# Mutating a minibinder against a methyltransferase domain

A tyrosine in a loop marks this site on a methyltransferase domain-containing protein. Nearby, a helix offers an isoleucine among charged and polar side chains. The structures and binding effects described here all come from computation, not experiment.

Target sequence: MRKPAASPRKRKTAEAVHPFDEAHGVETSGLIPAASLTTGHPNDEHITAYYGVAPSILRSLIDRWLGSQPSHSIERVTFVDIGAGKGRGILVASEYPFKQVIGIELNPALAALAQRNVTHWVATQPHLAPINLMEQDATEFYFPSTPCLLFLFHPFEAPVLNKLLRRIEIQFANRPATLDLLYVNSEHANLVDAHPAFTRLFFGPVPMSPEDHAADLAAIAEQTMYGSTGDEECAIYRYTGRAKTKTG

Starting binder: MKIKEPVYFTSYMDVYDYLDKYDDVEVVDAELNGDELIIYIRVDGEDEIIPIVLRLTEEDKKKMQ

Co-folded model of the target and the binder:
Amino acid sequence: MRKPAASPRKRKTAEAVHPFDEAHGVETSGLIPAASLTTGHPNDEHITAYYGVAPSILRSLIDRWLGSQPSHSIERVTFVDIGAGKGRGILVASEYPFKQVIGIELNPALAALAQRNVTHWVATQPHLAPINLMEQDATEFYFPSTPCLLFLFHPFEAPVLNKLLRRIEIQFANRPATLDLLYVNSEHANLVDAHPAFTRLFFGPVPMSPEDHAADLAAIAEQTMYGSTGDEECAIYRYTGRAKTKTG
Amino acid sequence: MKIKEPVYFTSYMDVYDYLDKYDDVEVVDAELNGDELIIYIRVDGEDEIIPIVLRLTEEDKKKMQ
């Protein structure tokens, strides 16, 4: 029953809708400036804008990570989206047979929207992994005992990233090689590169599908903060721990 | 090798709060001894090693298995 004449509204929502959203009935589109995301939290000054990851880039990275022969089978691994935003990353990841998929989002409005998206997704879409969305500060997140695959789409600037890396090193100090990191739009890759407990497995541009590139261009048409070249600079890291040497 | 007096904690969050006072933290070694996770660190380029002793609950130990 489609009567387009009933509500023609060329509604001037400022946001182009990504084909992923239309195909799945979710709301993960749009660019939200960092200034609109503040919550009064001490880390607010170091967060970045919200923008949903291109589904094709995340899929390419997960596939590349699988090809890197991680030490544990994917069904034992917990996928963790650090800065889940509206939830696109966790929805895409749930199509893989992870043990579970966790999204962490500090902003209450984004977390609520992501939860609505998850609820709709679970009810209507095929998925392979259970999804949990958590409203909290990622630097205070307690990682599960399972192997973990963390996903970052440039969620915050260097000070908060450094804090996250410290938390990882402490929590994984006695279980090296059980955490891997996918880093999209890897503007602070140098911090991870310089960290002796992390080993880089991949670094370089990852192309998005033509459909995703077109969606990027539509989403940024009204602003100048971002450009889209049809790819993202990405890195993959493994937490290997520090090499044990004589301590004297 | 210079090892300072241990600092004791019963939660990771308290460990994190302690470490946030430093600009740079280097994990030198770690060991699990029964209910205690011992993490040896250097901070801010200093030579001395600080043992961080975290007493794990039964729930914590399960999470690490």

The binder has 65 residues, and every mutation is made in it; all residues numbered above 100 belong to the target. The binder's first helix faces Tyr142, Arg166, Arg167, Ile170 and Gln171. Its second and third strands cover Glu169, Ala173 and Asn174, and its second helix also reaches Tyr142. Each variant is built on and compared with the incumbent, the best design so far.

## Y12I and V28T

How do Y12I and V28T fare together? They come out ahead in the prediction and are kept. In the first helix, Ile12 still touches Tyr142 and Gln171 but lacks the tyrosine's reach to Ile170. Thr28, on the second strand, only grazes Lys244, and Val27 loses a backbone hydrogen bond to Arg242. These contacts do not explain the gain.

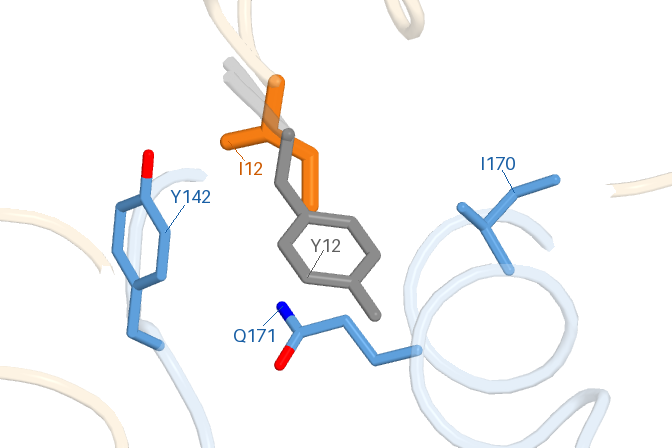
Y12I near Tyr142, Ile170 and Gln171, with the old side chain gray, the new one orange and target residues blue. Dashes in these pictures mark polar contacts in a single prediction; the text goes by what most predictions agree on, which may be fewer bonds.

## I12H and L32E

What follows from I12H and L32E? Computed binding goes up sharply, making this the incumbent. His12 has the same partners as isoleucine. On the second strand, Leu32 hardly met Asn174, whereas Glu32 lies against it and forms a hydrogen bond. A carboxylate suits that amide, though Met13 also gains contact with Tyr142, and neither mutation can be credited alone.

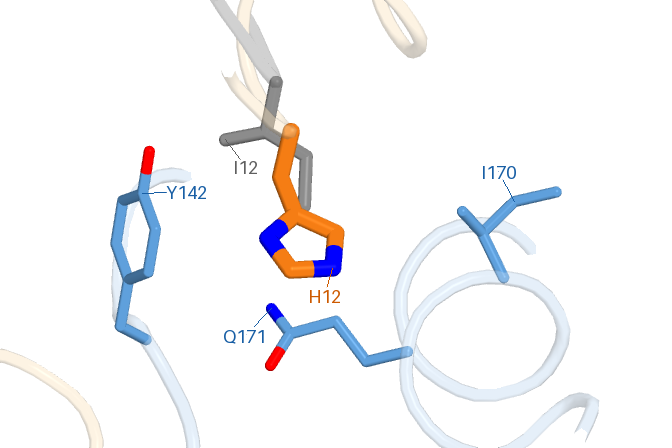
I12H beside Tyr142, Ile170 and Gln171.

## S11K and M13Q

Where do S11K and M13Q leave the design? The calculation strongly disfavors them, so the incumbent stays. Lys11 gives up the loop serine's faint contact with Tyr142. Gln13, in the first helix, retains Glu140 but also loses Tyr142. A polar amide may cover that ring less well than methionine does.

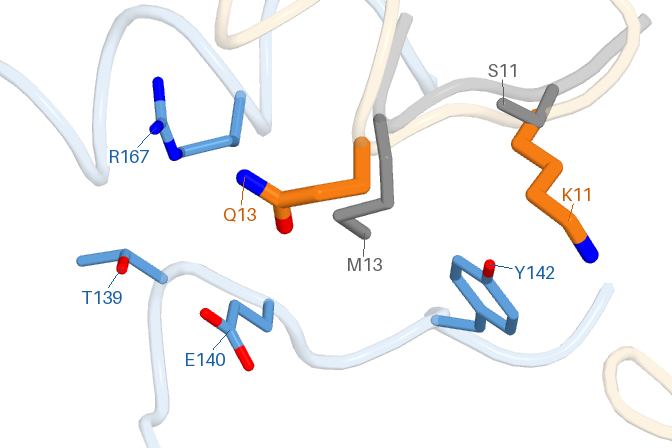
M13Q and S11K with Thr139, Glu140, Tyr142 and Arg167.

## H12Y, D24N and L37I

What is the effect of H12Y, D24N and L37I? They are predicted to stabilize the complex, and all carry forward. The restored Tyr12 reaches Ile170 again and makes a backbone hydrogen bond with Tyr142, although Tyr16 loses its bond to Gln171. The strand mutations change little: residue 24 still brushes Arg166, and residue 37 still meets Asn174. The larger ring's reach is a plausible contributor.

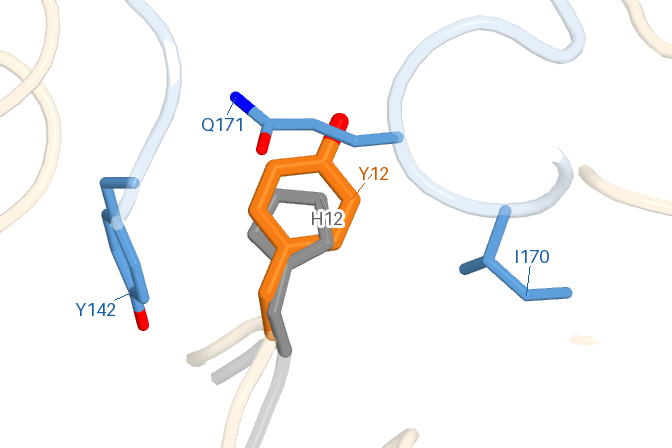
H12Y among Tyr142, Ile170 and Gln171.

## A30D and D60V

How do A30D and D60V compare with the incumbent? They are about level in the prediction and are not adopted. On the second strand, Asp30 keeps alanine's contacts with Ala173 and Asn174 and forms a salt bridge to Lys244, while Asp29 loses its own. One charge pair may simply replace another. In the second helix, Val60 touches Tyr142 as aspartate did.

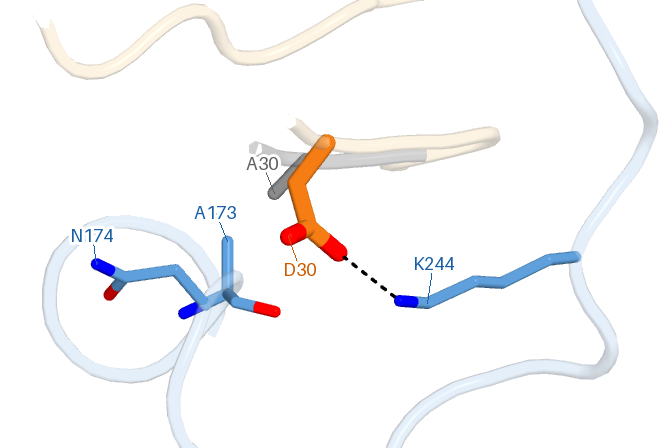
A30D near Ala173, Asn174 and Lys244.

## V27Q, E32Q and I39V

What happens with V27Q, E32Q and I39V? Computed binding drops steeply, and they are discarded. Gln27 stays against Glu169, and Gln32 hydrogen-bonds to Asn174, which Glu32 only grazes in this incumbent. On the third strand, the shorter Val39 keeps Ala173 but misses Ile170. The backbone hydrogen bonds from Tyr22 and Asp23 to Arg166 also vanish, which may account for part of the drop.

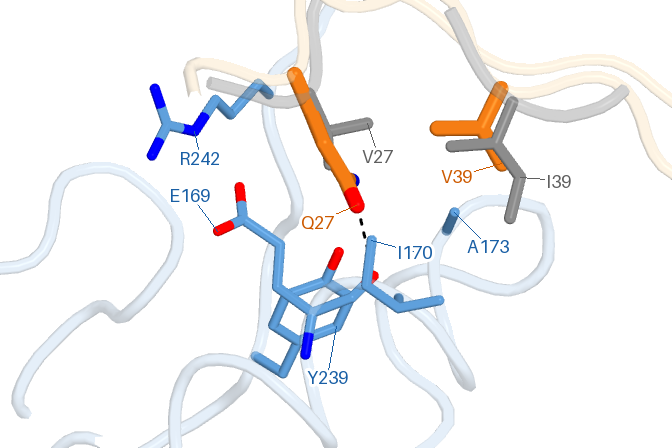
V27Q and I39V with Glu169, Ile170, Ala173 and Arg242.

## S11V, V27Q and K63Y

What does the calculation make of S11V, V27Q and K63Y? It strongly disfavors them, leaving the incumbent in place. Ser11 and the second helix's Lys63 border Tyr142 in the incumbent, and Val27 meets Glu169. The variant has no reliable placement, so its contacts cannot be read. V27Q recurs in a large setback, which is suggestive but not proof.

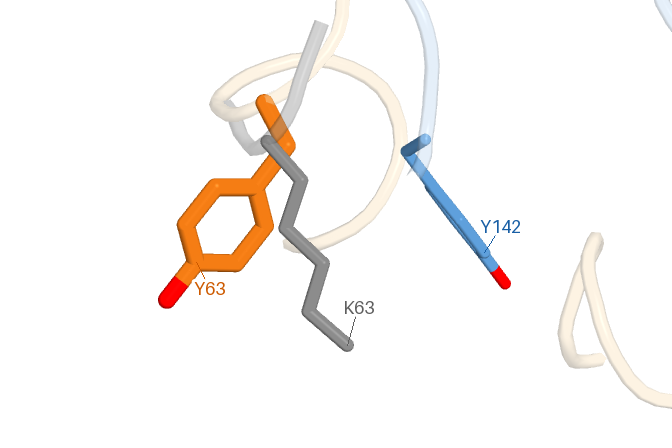
K63Y beside Tyr142, with the variant laid onto the earlier design's pose.

## Y12Q, Y16M and A30N

How does the design respond to Y12Q, Y16M and A30N? It falls far behind in the prediction, and the mutations are dropped. No dependable binding arrangement emerges. Tyr12 and Tyr16, a helical turn apart, both cover Ile170 in the incumbent, and flexible chains may be poor substitutes for their broad rings. The role of Asn30 cannot be separated.

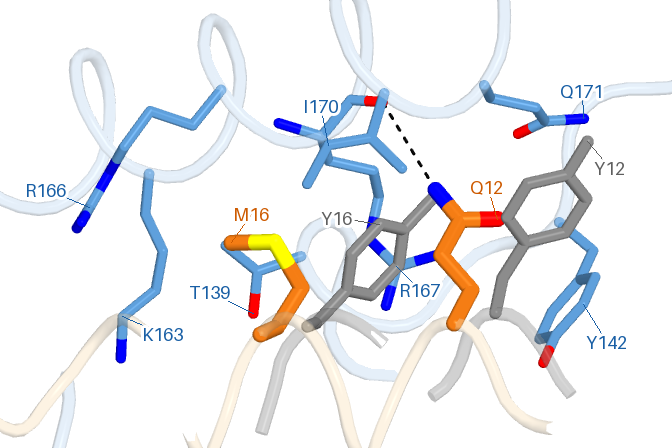
Y12Q and Y16M facing Tyr142, Arg167, Ile170 and Gln171.

## L19G and A30N

What results from L19G and A30N? Computed binding goes down, so neither is kept. Gly19 preserves the backbone hydrogen bond to Arg166 but has no side chain to lay against Ile170, and glycine tends to weaken helices. Asn30 adds a hydrogen bond to the Ala173 backbone, and Val15 now meets Ile170, apparently without making up the difference.

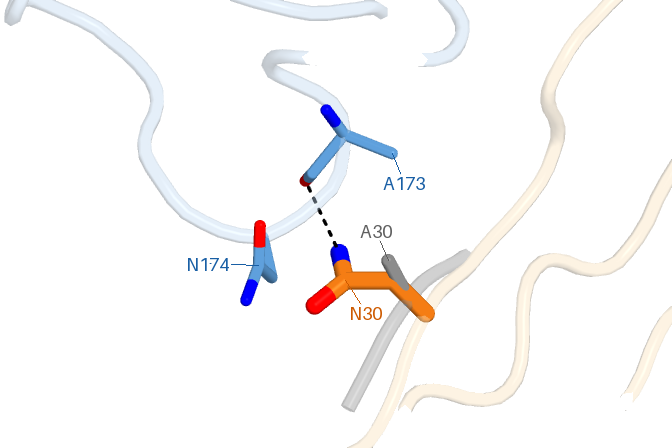
A30N next to Ala173 and Asn174.

## L19V, E26L and A30L

How do L19V, E26L and A30L perform? They are predicted to destabilize the complex greatly and are set aside. Val19 touches Ile170 and Arg166, but the backbone hydrogen bonds from residues 19 and 22 to Arg166 are gone. Leu26 removes an acidic neighbor of Arg242 and scarcely reaches it. Leu30 keeps alanine's partners, yet Ile37 loses Asn174, perhaps through crowding.

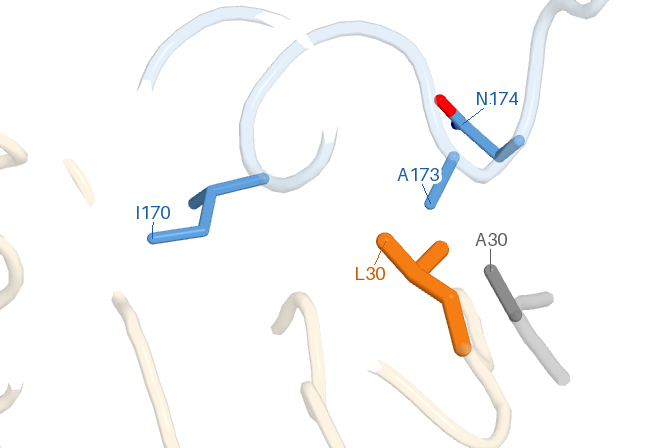
A30L with Ile170, Ala173 and Asn174.

## T28V, D29S and G45D

What do T28V, D29S and G45D bring? The calculation favors them, and this variant becomes the incumbent. None of the new residues contacts the target consistently, and Ser29 gives up the Lys244 salt bridge. Elsewhere, Val27 gains a backbone hydrogen bond with Glu169 and contact with Ala173, Tyr16 regains its bond to Gln171, and Ile39 loses Ile170. The benefit seems indirect, perhaps from a better-seated second strand.

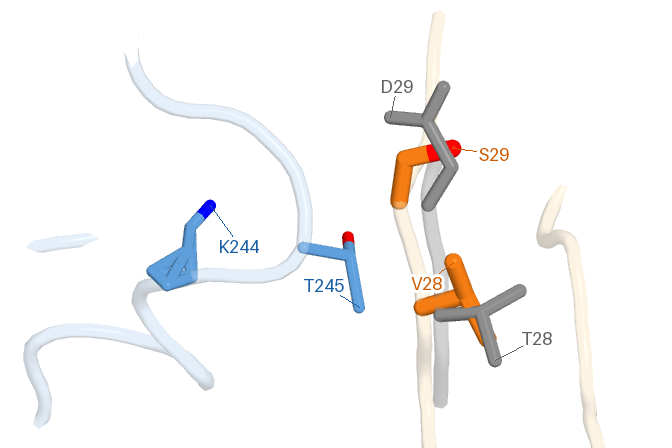
D29S and T28V near Lys244 and Thr245.

## A30L, E32S and M64Y

Where do A30L, E32S and M64Y rank? They come out far behind in the prediction and are not retained. The binder shifts, with Leu30 trading Asn174 for Glu169. Ser32 keeps the hydrogen bond to Asn174 but makes less contact. In the second helix, Tyr64 still meets Tyr142 and gains a backbone hydrogen bond with Arg175, but methionine's backbone pairing with Ser145 is lost. Added bulk at 30 or 64 may displace the binder.

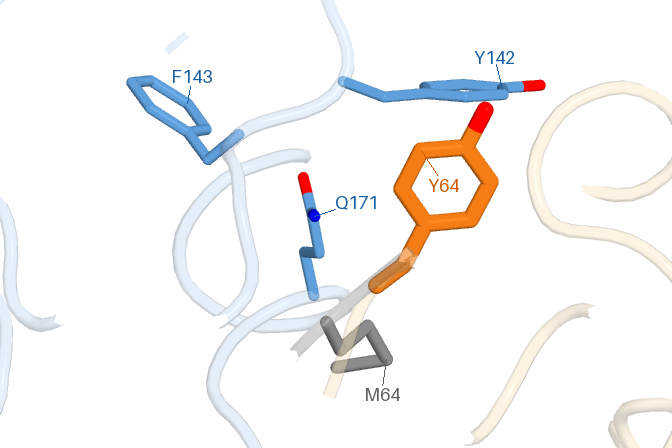
M64Y with Tyr142, Phe143 and Gln171, the old binder laid onto the new pose.

## M13L and N24S

What about M13L and N24S? Computed binding is essentially unchanged, and the incumbent remains. Leu13 meets Glu140 and Tyr142 just as methionine does, suggesting that either hydrophobic chain serves. Ser24, like asparagine, only skims Arg166.

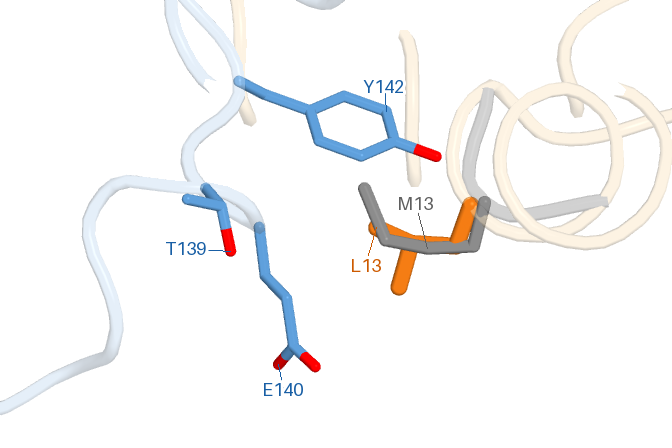
M13L beside Thr139, Glu140 and Tyr142.

## Y12T, Y16P and I41R

What comes of Y12T, Y16P and I41R? They are strongly disfavored by the calculation and go no further. No trustworthy complex is modelled. Both rings over Ile170 are removed, and proline probably disrupts the first helix. Arg41 also puts a charge on the third strand, where isoleucine lightly touched Ile170.

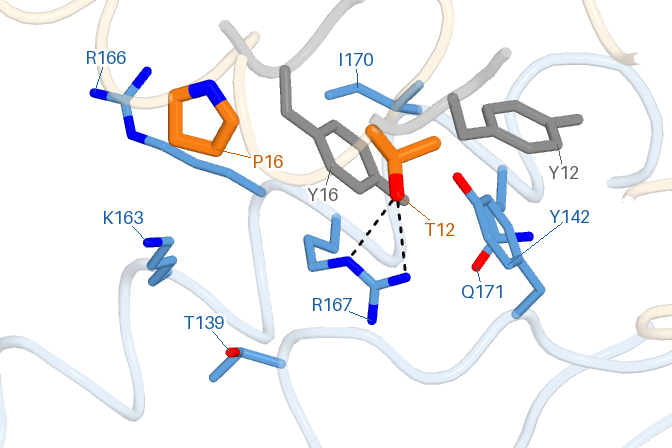
Y12T and Y16P opposite Tyr142, Arg167, Ile170 and Gln171.

## Y12V and Y16R

How does the pair Y12V and Y16R do? It lands far behind in the prediction, so the incumbent stands. The binder's position is too uncertain to assign contacts. Valine offers less surface than Tyr12, and Arg16 could repel Arg167, against which Tyr16 rests. Since isoleucine and histidine are tolerated at 12, suspicion falls more on position 16.

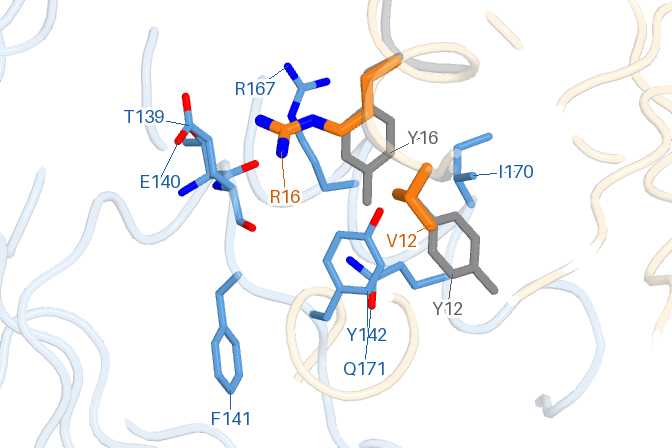
Y16R and Y12V near Tyr142, Arg167, Ile170 and Gln171, with the variant laid onto the earlier design's pose.

## M13Y, D20E and D60E

What changes with M13Y, D20E and D60E? The prediction is roughly a tie, and they are not taken up. Tyr13 loses Glu140 but stays against Tyr142, adding a backbone hydrogen bond. In the first helix, Glu20 forms a salt bridge only with Arg167, whereas aspartate also engaged Arg166. Glu60 keeps aspartate's hydrogen bond to Tyr142. Gains and losses may cancel.

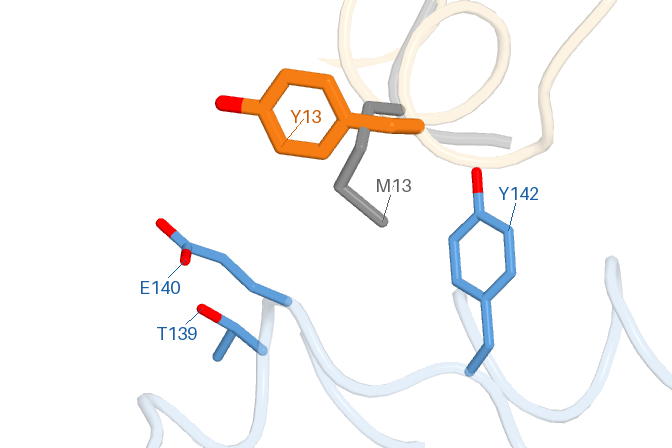
M13Y alongside Thr139, Glu140 and Tyr142.

## What the target wants

The best design is the variant made with T28V, D29S and G45D. It differs from the start by D24N, D29S, L32E, L37I and G45D, and comes out far ahead of it in the prediction, with a confidently modelled interface.

Final binder: MKIKEPVYFTSYMDVYDYLDKYDNVEVVSAEENGDEIIIYIRVDDEDEIIPIVLRLTEEDKKKMQ

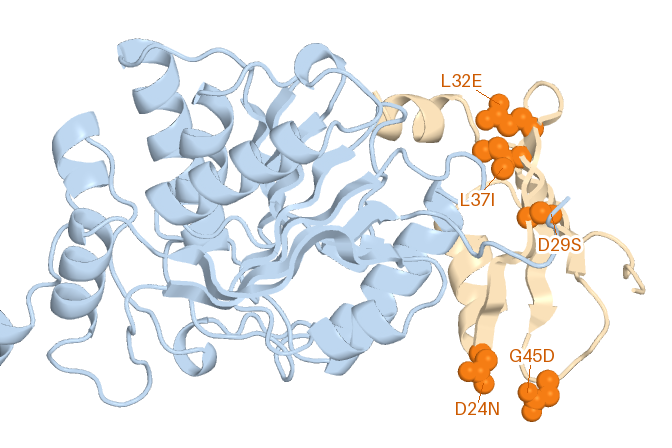
The final complex, with the target pale blue, the binder pale orange and side chains that differ from the start as orange spheres.

Mutations were always combined, so advice on single positions is inference. The predictions favor covering Ile170 with the binder's Tyr12, Tyr16 and Leu19, and surrounding Tyr142 with Tyr12, a large hydrophobic or aromatic residue at 13, and the second helix's Asp60, Lys63 and Met64. Arg166 and Arg167 suit an acid at 20, with the backbone of residues 19, 22 and 23 hydrogen-bonding to Arg166.

Along the strands, the predictions favor Glu26 by Arg242, Val27 by Glu169, Ile39 and a compact residue 30 over Ala173, and Glu32 by Asn174. The Lys244 salt bridge appears dispensable. They argue against replacing both tyrosines at 12 and 16, shortening Leu19, and placing glutamine at 13 or 27 or leucine at 30.